Biochemist: The target is an acyl carrier protein from Eubacteriales: MEVWNIITQKIEDIKDVTVPITRESHLYTDLGFDSLAFVSLLFRLEEDFQISFGITEIEQCLQAGRLSELMESKIRERERVRRRP

The starting antibody Fv, numbered sequentially along each chain, is: VH: DVQLQESGPSLVKPSQTLSLTCSVTGDSSSRNVWSWIRKFPGNRLEYMGYVYLGILINYNPSLKSRISITRDTSKNQYYLDLNSVTTEDTATYYCANNLFAYWGQGTLVTVSA VL: DIVLTQSPATLSVTPGNSVSLSCRASQSVGKQLHWYQQKSHESPRLLIKYGTERDSGIPSRFRGRGRGTRFRLSINSVETEDFGMYFCQQLKNGNVTFGGGTKLEIK

Folding the sequences together gives this model.
């Protein structure tokens, strides 16, 4: 599954700026997010993938690439839990 | 399966603090966004504020000096305090979860001397 | 604040006919626009999220379209249960705001 492609599409649905999204892009300073945009993105990802973010995790994912890595980690952990008898 | 119920006084005097409780039953994980919205006479809806993850708070700038949204996770309850009310705060107050997806029944609060 | 202008303010329709409701934003909201229904004496109900996605359990006769500043909600073959108020809401940046509503009433 291409988590990066999903995240970039969700960011494109929110951002106003025309700059390309890269893994180094900072959501606030490069892509024009404020706290409402950020919370909206996180909430949609939680709902769409049935995952949960923690407070310390979201502080460390303000770059798009870091968010993608966190998403991949959360999806793998959810798949591991689903497989336990 | 989430059910929301607003409760609190139906009548508040000007200059007092309006305090409302949102009681939640069903699957109400702490990852949800919890919001307060009000509807004025004449069908105008106004966002008041939300809390995400229990601590990430956003308030409508027009209310920022008067509003407080808090939560008690042990009771599965969310609270709204609105200070220094006037008759212009008369409205039906709703709580909502999942950002603004699921709304409670609403409670009418009248501010009158 | 981003102002959402809904039109028409009131729309009269005979059940079985189709309608289209408009929501225009004063600046782009991307896809960050939702539609709600509120019937008399009921709480608002989410219909369409992110411009085009029906919420779970919403009948397929409800369709949302649009992106940016212009959004529409279509109701194909209106049923008697559909009468009430319809609101759009944006949550892109800054403050969350709602439109003034469209009242859908029986002709």
């Amino acid at each position: 599954m291409e988590v990066w492609n999903i995240i970039t599409q969700k960011i494109e649905d929110i951002k106003d700026v025309t700059v390309p999204i890269t893994r180094e892009s900072h959501l606030y300073t490069d892509l024009g997010f404020d706290s409402l945009a950020f919370v909206s993105l996180l909430f949609r990802l939680e709902e769409d993938f049935q995952i949960s973010f923690g407070i310390t995790e979201i502080e460390q994912c303000l770059q798009a690439g870091r968010l993608s890595e966190l998403m991949e980690s959360k999806i793998r952990e959810r798949e591991r839990v689903r497989r336990r008898p | 399966d989430v059910q929301l119920q607003e409760s609190g006084p139906s009548l508040v005097k000007p200059s007092q603090t309006l305090s409302l409780t949102c009681s939640v039953t069903g699957d109400s994980s702490s990852r949800n966004v919890w919001s307060w919205i009000r509807k004025f006479p004449g069908n105008r809806l106004e966002y008041m504020g939300y809390v995400y993850l229990g601590i990430l708070i956003n308030y409508n700038p027009s209310l920022k000096s008067r509003i407080s949204i808090t939560r008690d996770t042990s009771k599965n309850q969310y609270y709204l305090d609105l200070n220094s009310v006037t008759t212009e705060d008369t409205a039906t107050y709703y709580c909502a979860n999942n950002l603004f997806a699921y709304w409670g029944q609403g409670t009418l609060v009248t501010v009158s001397a | 604040d981003i102002v959402l202008t809904q039109s028409p303010a009131t729309l009269s329709v005979t059940p079985g006919n189709s309608v289209s409701l408009s929501c225009r934003a004063s600046q782009s909201v991307g896809k960050q626009l939702h539609w709600y229904q509120q019937k008399s004496h009921e709480s608002p109900r989410l219909l369409i999220k992110y411009g085009t996605e029906r919420d779970s359990g919403i009948p397929s006769r409800f369709r949302g379209r649009g992106r940016g500043t212009r959004f529409r909600l279509s109701i194909n073959s209106v049923e008697t249960e559909d009468f009430g108020m319809y609101f759009c809401q944006q949550l892109k940046n800054g403050n969350v705001t709602f439109g003034g509503g469209t009242k859908l009433e029986i002709k």

Structural biologist: All the structures and binding effects here are predictions, not measurements.

Biochemist: How does the mutant VH L56S + VL E53W bind compared with the starting design?

Structural biologist: Far more weakly, by prediction, so the start remains the incumbent. Originally, VH L56 grazes target I58 and VL E53 forms a salt bridge with target R44. Losing that charge pair may hurt, but the mutant cannot be placed reliably, and neither mutation is tested alone.

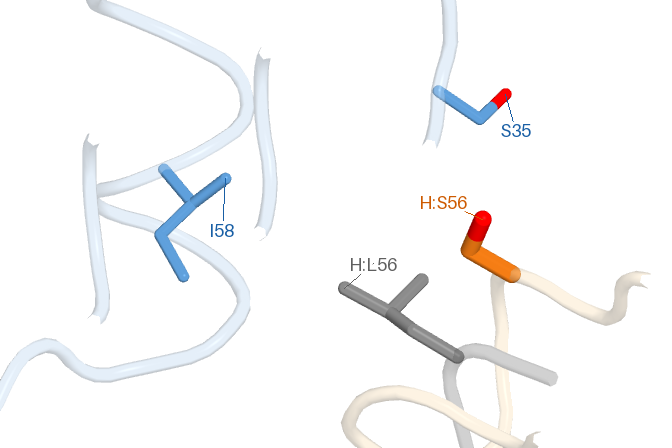
VH L56S, with the old side chain gray, the new one orange, and target S35 and I58 blue. Throughout, dashed lines are the polar contacts of just the one model drawn; the discussion ignores those that don't recur across predictions.

Biochemist: How does binding shift, if at all, with VH L99F?

Structural biologist: It shifts upward in the model, making this the incumbent. In CDR-H3, leucine rests against target F43, while phenylalanine reaches target L36 and S40 as well. The larger ring probably covers this helix better, outweighing the loss of VL K31's contacts with target D13.

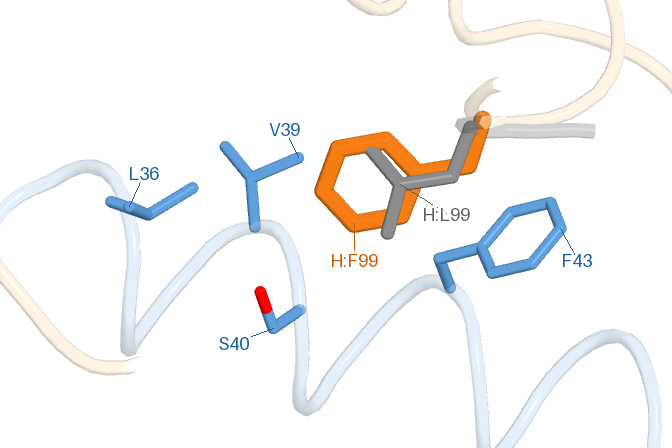
VH L99F with target L36, V39, S40 and F43.

Biochemist: Is VH L53M + VL Y50R expected to increase affinity?

Structural biologist: No, a decrease is expected. The methionine keeps the leucine's contacts with target I55 and I58 and adds G54. VL Y50 lies against target R44, however, and arginine there brings two positive charges together. Repulsion is a plausible cause, though the methionine may contribute.

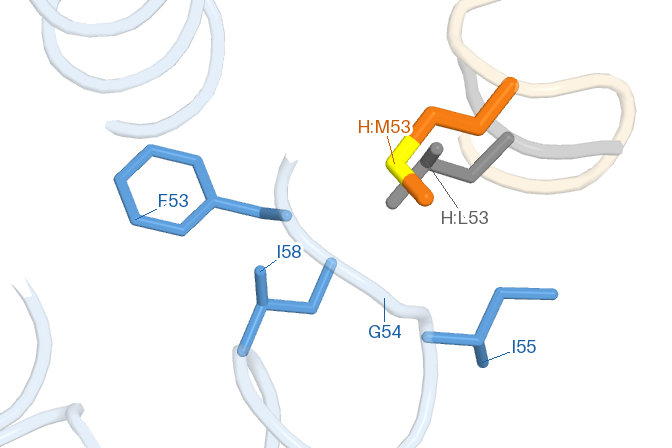
VH L53M with target G54, I55 and I58.

Biochemist: Does VH V33P reduce affinity?

Structural biologist: No, predicted affinity seems steady, and the incumbent stays. Both valine and proline at this CDR-H1 position touch target F43, so one compact nonpolar side chain apparently substitutes for the other.

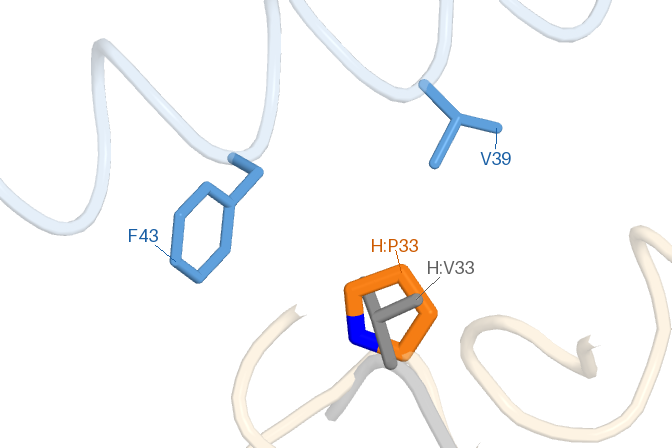
VH V33P beside target V39 and F43.

Biochemist: Could VH Y52I boost binding?

Structural biologist: No, it is predicted to reduce binding sharply. This CDR-H2 tyrosine lies against target V39, L42 and E46, and hydrogen-bonds to E46. Isoleucine is shorter and has no polar tip, which may explain the loss, but the mutant yields no trustworthy bound structure.

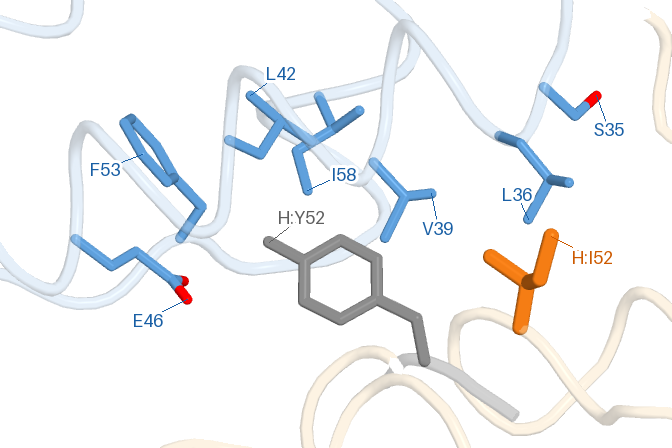
VH Y52I with target V39, L42, E46 and their neighbors.

Biochemist: Describe how VL Y50D + VL G94V binds relative to the incumbent.

Structural biologist: Much more weakly in the model. Aspartate replaces tyrosine's packing against target R44 with a salt bridge, but valine loses glycine's backbone hydrogen bond to target D34. VL N93 also loses its bond to D34, and VL Q32 and K92 stop packing against target I14. Disruption around CDR-L3 may outweigh the new charge pair, though the mutations' effects cannot be separated.

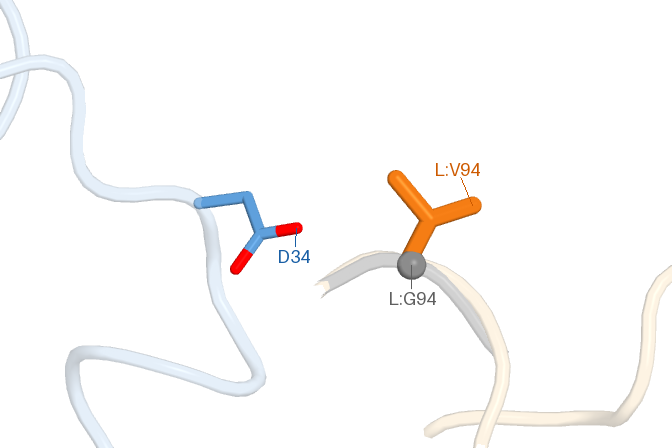
VL G94V beside target D34.

Biochemist: Does binding move either way with VH L53I?

Structural biologist: Computed binding hardly moves, so leucine stays. Both isomers contact target I55 and I58, suggesting that this hydrophobic patch accepts either shape. Gains elsewhere, including a salt bridge from VH R31 to target E47, bring no evident benefit.

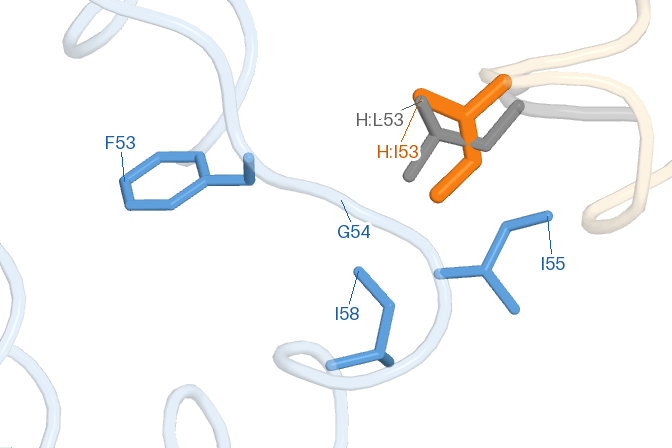
VH L53I with target F53, I55 and I58.

Biochemist: Should we expect higher affinity from VH F99L + VL Q32N?

Structural biologist: No, a large decrease is expected. Returning to leucine gives up that position's contact with target L36 and undoes an earlier gain, so it probably contributes. Asparagine trades glutamine's packing against target I14 for a hydrogen bond to its backbone. The salt bridge from VL R67 to target D13 also disappears.

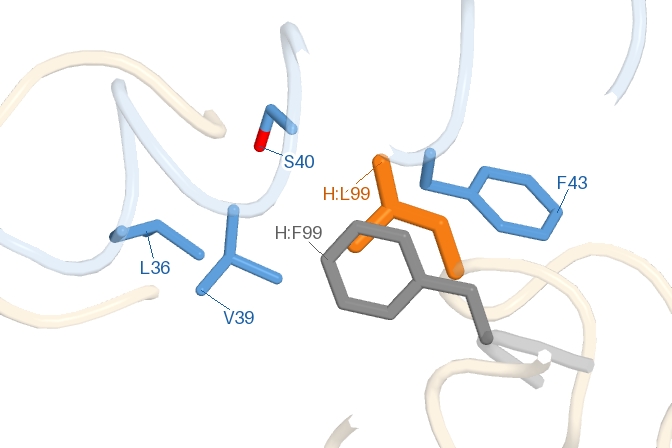
VH F99L with target L36, V39, S40 and F43.

Biochemist: Does VH V33F lower affinity?

Structural biologist: No, modelled affinity seems about the same, and valine stays. Phenylalanine contacts target V39 instead of F43, while packing against target I55 and I14 is lost elsewhere. The position appears to tolerate bulk without rewarding it.

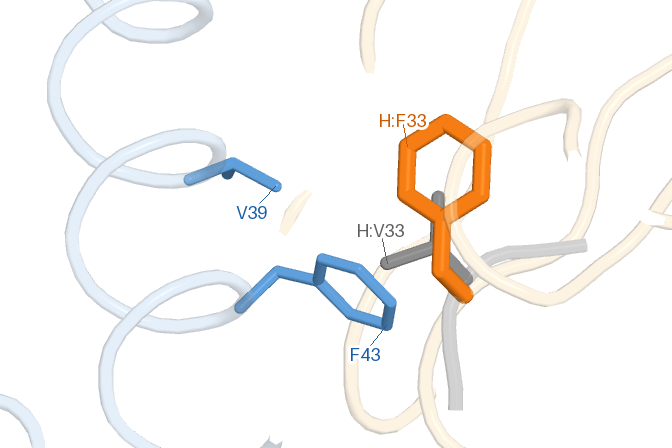
VH V33F beside target V39 and F43.

Biochemist: Could VL K92Q strengthen binding?

Structural biologist: Yes, stronger binding is predicted, and this becomes the incumbent. Glutamine keeps lysine's hydrogen bond to the backbone of target I14, but gives up packing there and a salt bridge with target D16. Meanwhile, VL K31 regains its backbone pairing with target D13, and framework residue VL R67 bonds to the backbone of target E12. The neutral side chain may let VL settle better along this stretch.

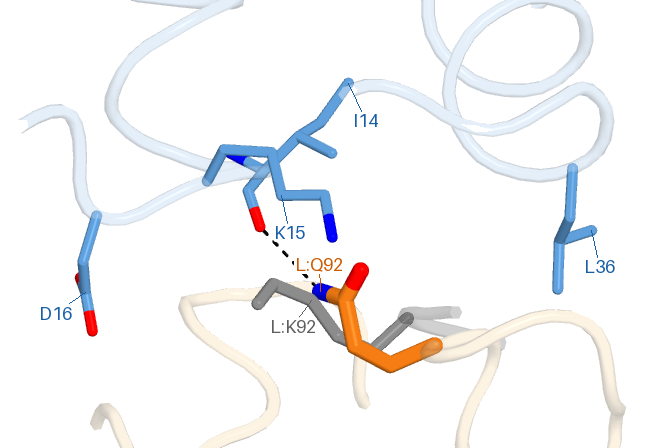
VL K92Q with target I14, K15, D16 and L36.

Biochemist: How does VL V96L compare with that incumbent?

Structural biologist: It is predicted to bind more weakly. Either side chain touches target L36, but with leucine, VL L91 loses its own contact with that residue. The extra bulk may crowd a spot the two CDR-L3 residues share.

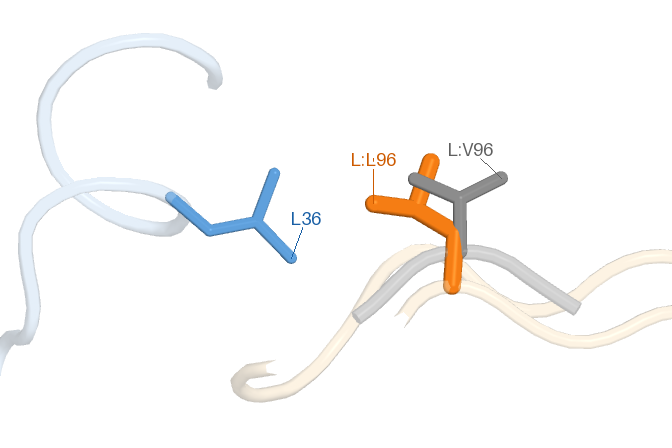
VL V96L beside target L36.

Biochemist: Can you tell me how binding shifts, if at all, with VH Y50R?

Structural biologist: Computed binding shifts steeply downward. Tyrosine covers target L36 and V39; arginine keeps V39 and hydrogen-bonds to target S35, but leaves L36. VH L56 loses packing too, and VL E53 ends up near the like-charged target D13. A charge on this hydrophobic patch seems to unsettle the wider interface.

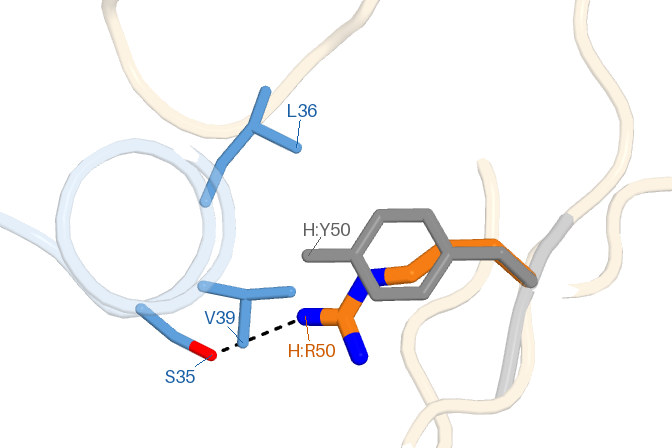
VH Y50R with target S35, L36 and V39.

Biochemist: Is VL Q32M + VL G94N expected to raise affinity?

Structural biologist: Yes, an increase is expected, and both mutations join the incumbent. Methionine contacts target I14 as glutamine does, with a less polar side chain. Asparagine keeps glycine's backbone bond to target D34, packs against that residue and adds a hydrogen bond to the backbone of target L36. VL R67 also gains a salt bridge with target D16. Either mutation, or both, could be responsible.

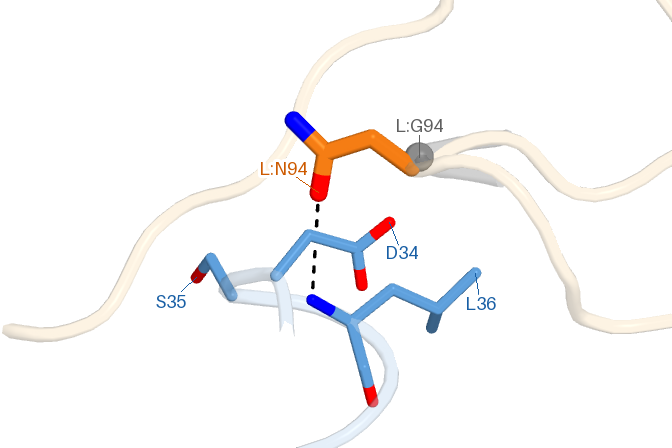
VL G94N with target D34, S35 and L36.

Biochemist: Does VL M32R + VL Q92I reduce affinity?

Structural biologist: Yes, predicted affinity falls a long way. Arginine still touches target I14 and reaches A37, but places a charge against nonpolar side chains. Isoleucine cannot make glutamine's hydrogen bond to the target I14 backbone and only brushes target L36. Both changes could plausibly hurt.

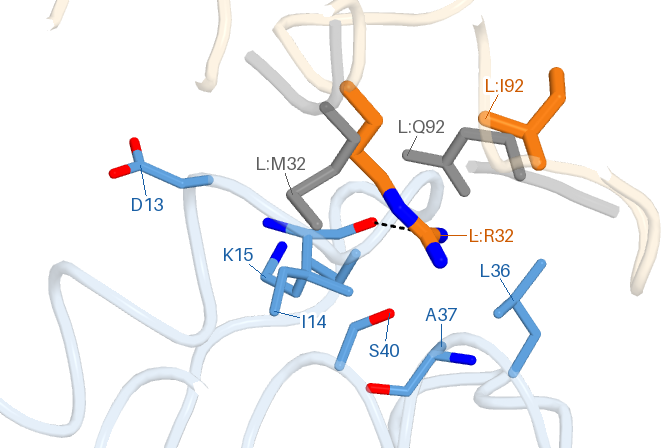
VL M32R + VL Q92I with target I14, L36, A37 and nearby residues.

Biochemist: Could VH N32R improve binding?

Structural biologist: No, modelled binding stays level, so asparagine remains. It only skims target E46 and E47, whereas arginine forms a salt bridge with E46. The contacts don't explain why that brings no gain, although stripping water from charged groups often offsets their attraction.

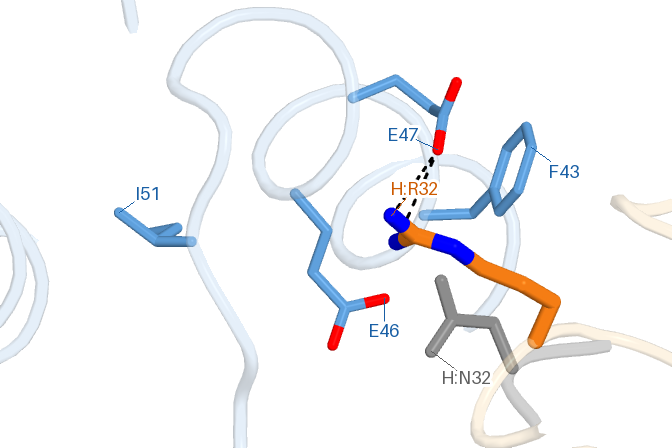
VH N32R with target F43, E46 and E47.

Biochemist: Describe how VH Y50G binds compared with the incumbent.

Structural biologist: More weakly, according to the prediction. Glycine makes no lasting contact where tyrosine covers target L36 and V39. VH Y52 picks up target L36 but loses L42 and its hydrogen bond to E46, so the missing ring may also help position its neighbors.

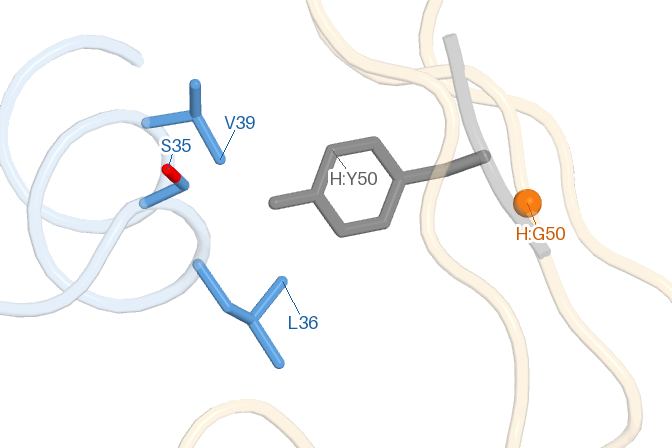
VH Y50G with target S35, L36 and V39.

Biochemist: Is there any shift in binding with VL G30I?

Structural biologist: Essentially none is predicted, and glycine stays. It scarcely reaches target D13, while isoleucine contacts D13, K15 and D16. However, VL S28 and R67 lose their polar contacts with target D16, so gains and losses may cancel.

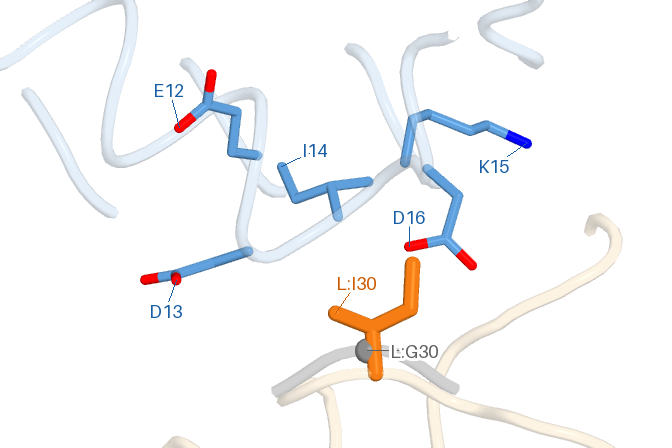
VL G30I alongside target E12 through D16.

Biochemist: Is VH Y52R + VL G30T expected to increase affinity?

Structural biologist: No, little change is expected, and neither is kept. Arginine gives up tyrosine's packing, but forms a salt bridge with target E46 and bonds to the backbone of target F53. Threonine, unlike glycine, bonds to the backbone of target D13 and I14. Engaging E46 may let arginine stand in where isoleucine cannot, or threonine may be masking a loss.

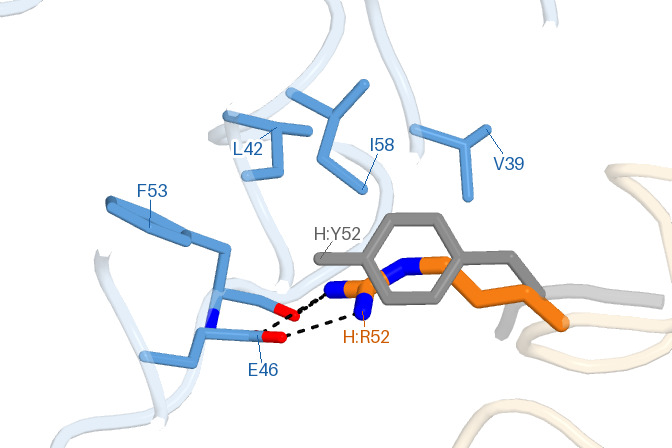
VH Y52R with target V39, L42, E46 and F53.

Biochemist: Which design is best overall?

Structural biologist: The one carrying VH L99F + VL Q32M + VL K92Q + VL G94N. It is predicted to bind far better than the start, with a confidently modelled interface: VH: DVQLQESGPSLVKPSQTLSLTCSVTGDSSSRNVWSWIRKFPGNRLEYMGYVYLGILINYNPSLKSRISITRDTSKNQYYLDLNSVTTEDTATYYCANNFFAYWGQGTLVTVSA VL: DIVLTQSPATLSVTPGNSVSLSCRASQSVGKMLHWYQQKSHESPRLLIKYGTERDSGIPSRFRGRGRGTRFRLSINSVETEDFGMYFCQQLQNNNVTFGGGTKLEIK

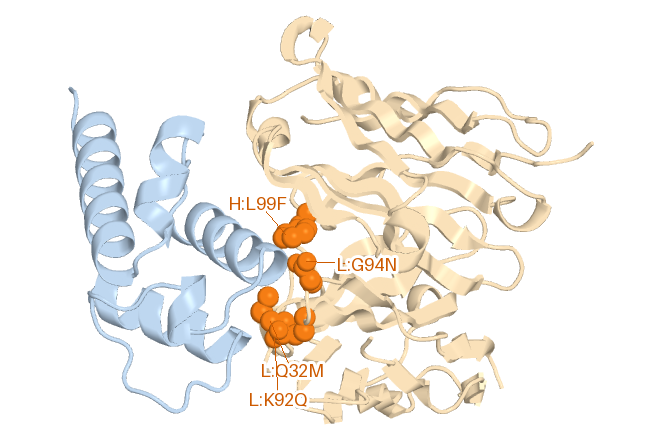
The final complex, with the target pale blue, the binder pale orange and side chains that differ from the start as orange spheres.

Biochemist: What does this target want from a binder?

Structural biologist: The predictions favor aromatic rings at VH 50 and 99 over the helical face formed by target L36, V39 and F43, with VL L91 and a compact VL V96 sharing L36. VH 52 appears to need a long side chain whose polar tip reaches target E46. Aliphatic residues at VH 53, 55 and 56 cover the patch around target I55 and I58.

On the VL side, they favor glutamine at 92, bonding to the target I14 backbone, and the combination of methionine at 32 against I14 with asparagine at 94 beside target D34. Complementary charges accompany these: VL E53 meets target R44, and VL R67 meets target D13 and D16.

The predictions argue against arginine or glycine at VH 50, isoleucine at VH 52 and leucine at VL 96. Less certainly, since the evidence comes from paired mutations, they disfavor a positive charge beside target R44 and branched hydrophobic residues at VL 92 or 94. An added salt bridge does not guarantee a predicted gain, so preserve the hydrophobic cover and backbone hydrogen bonds first.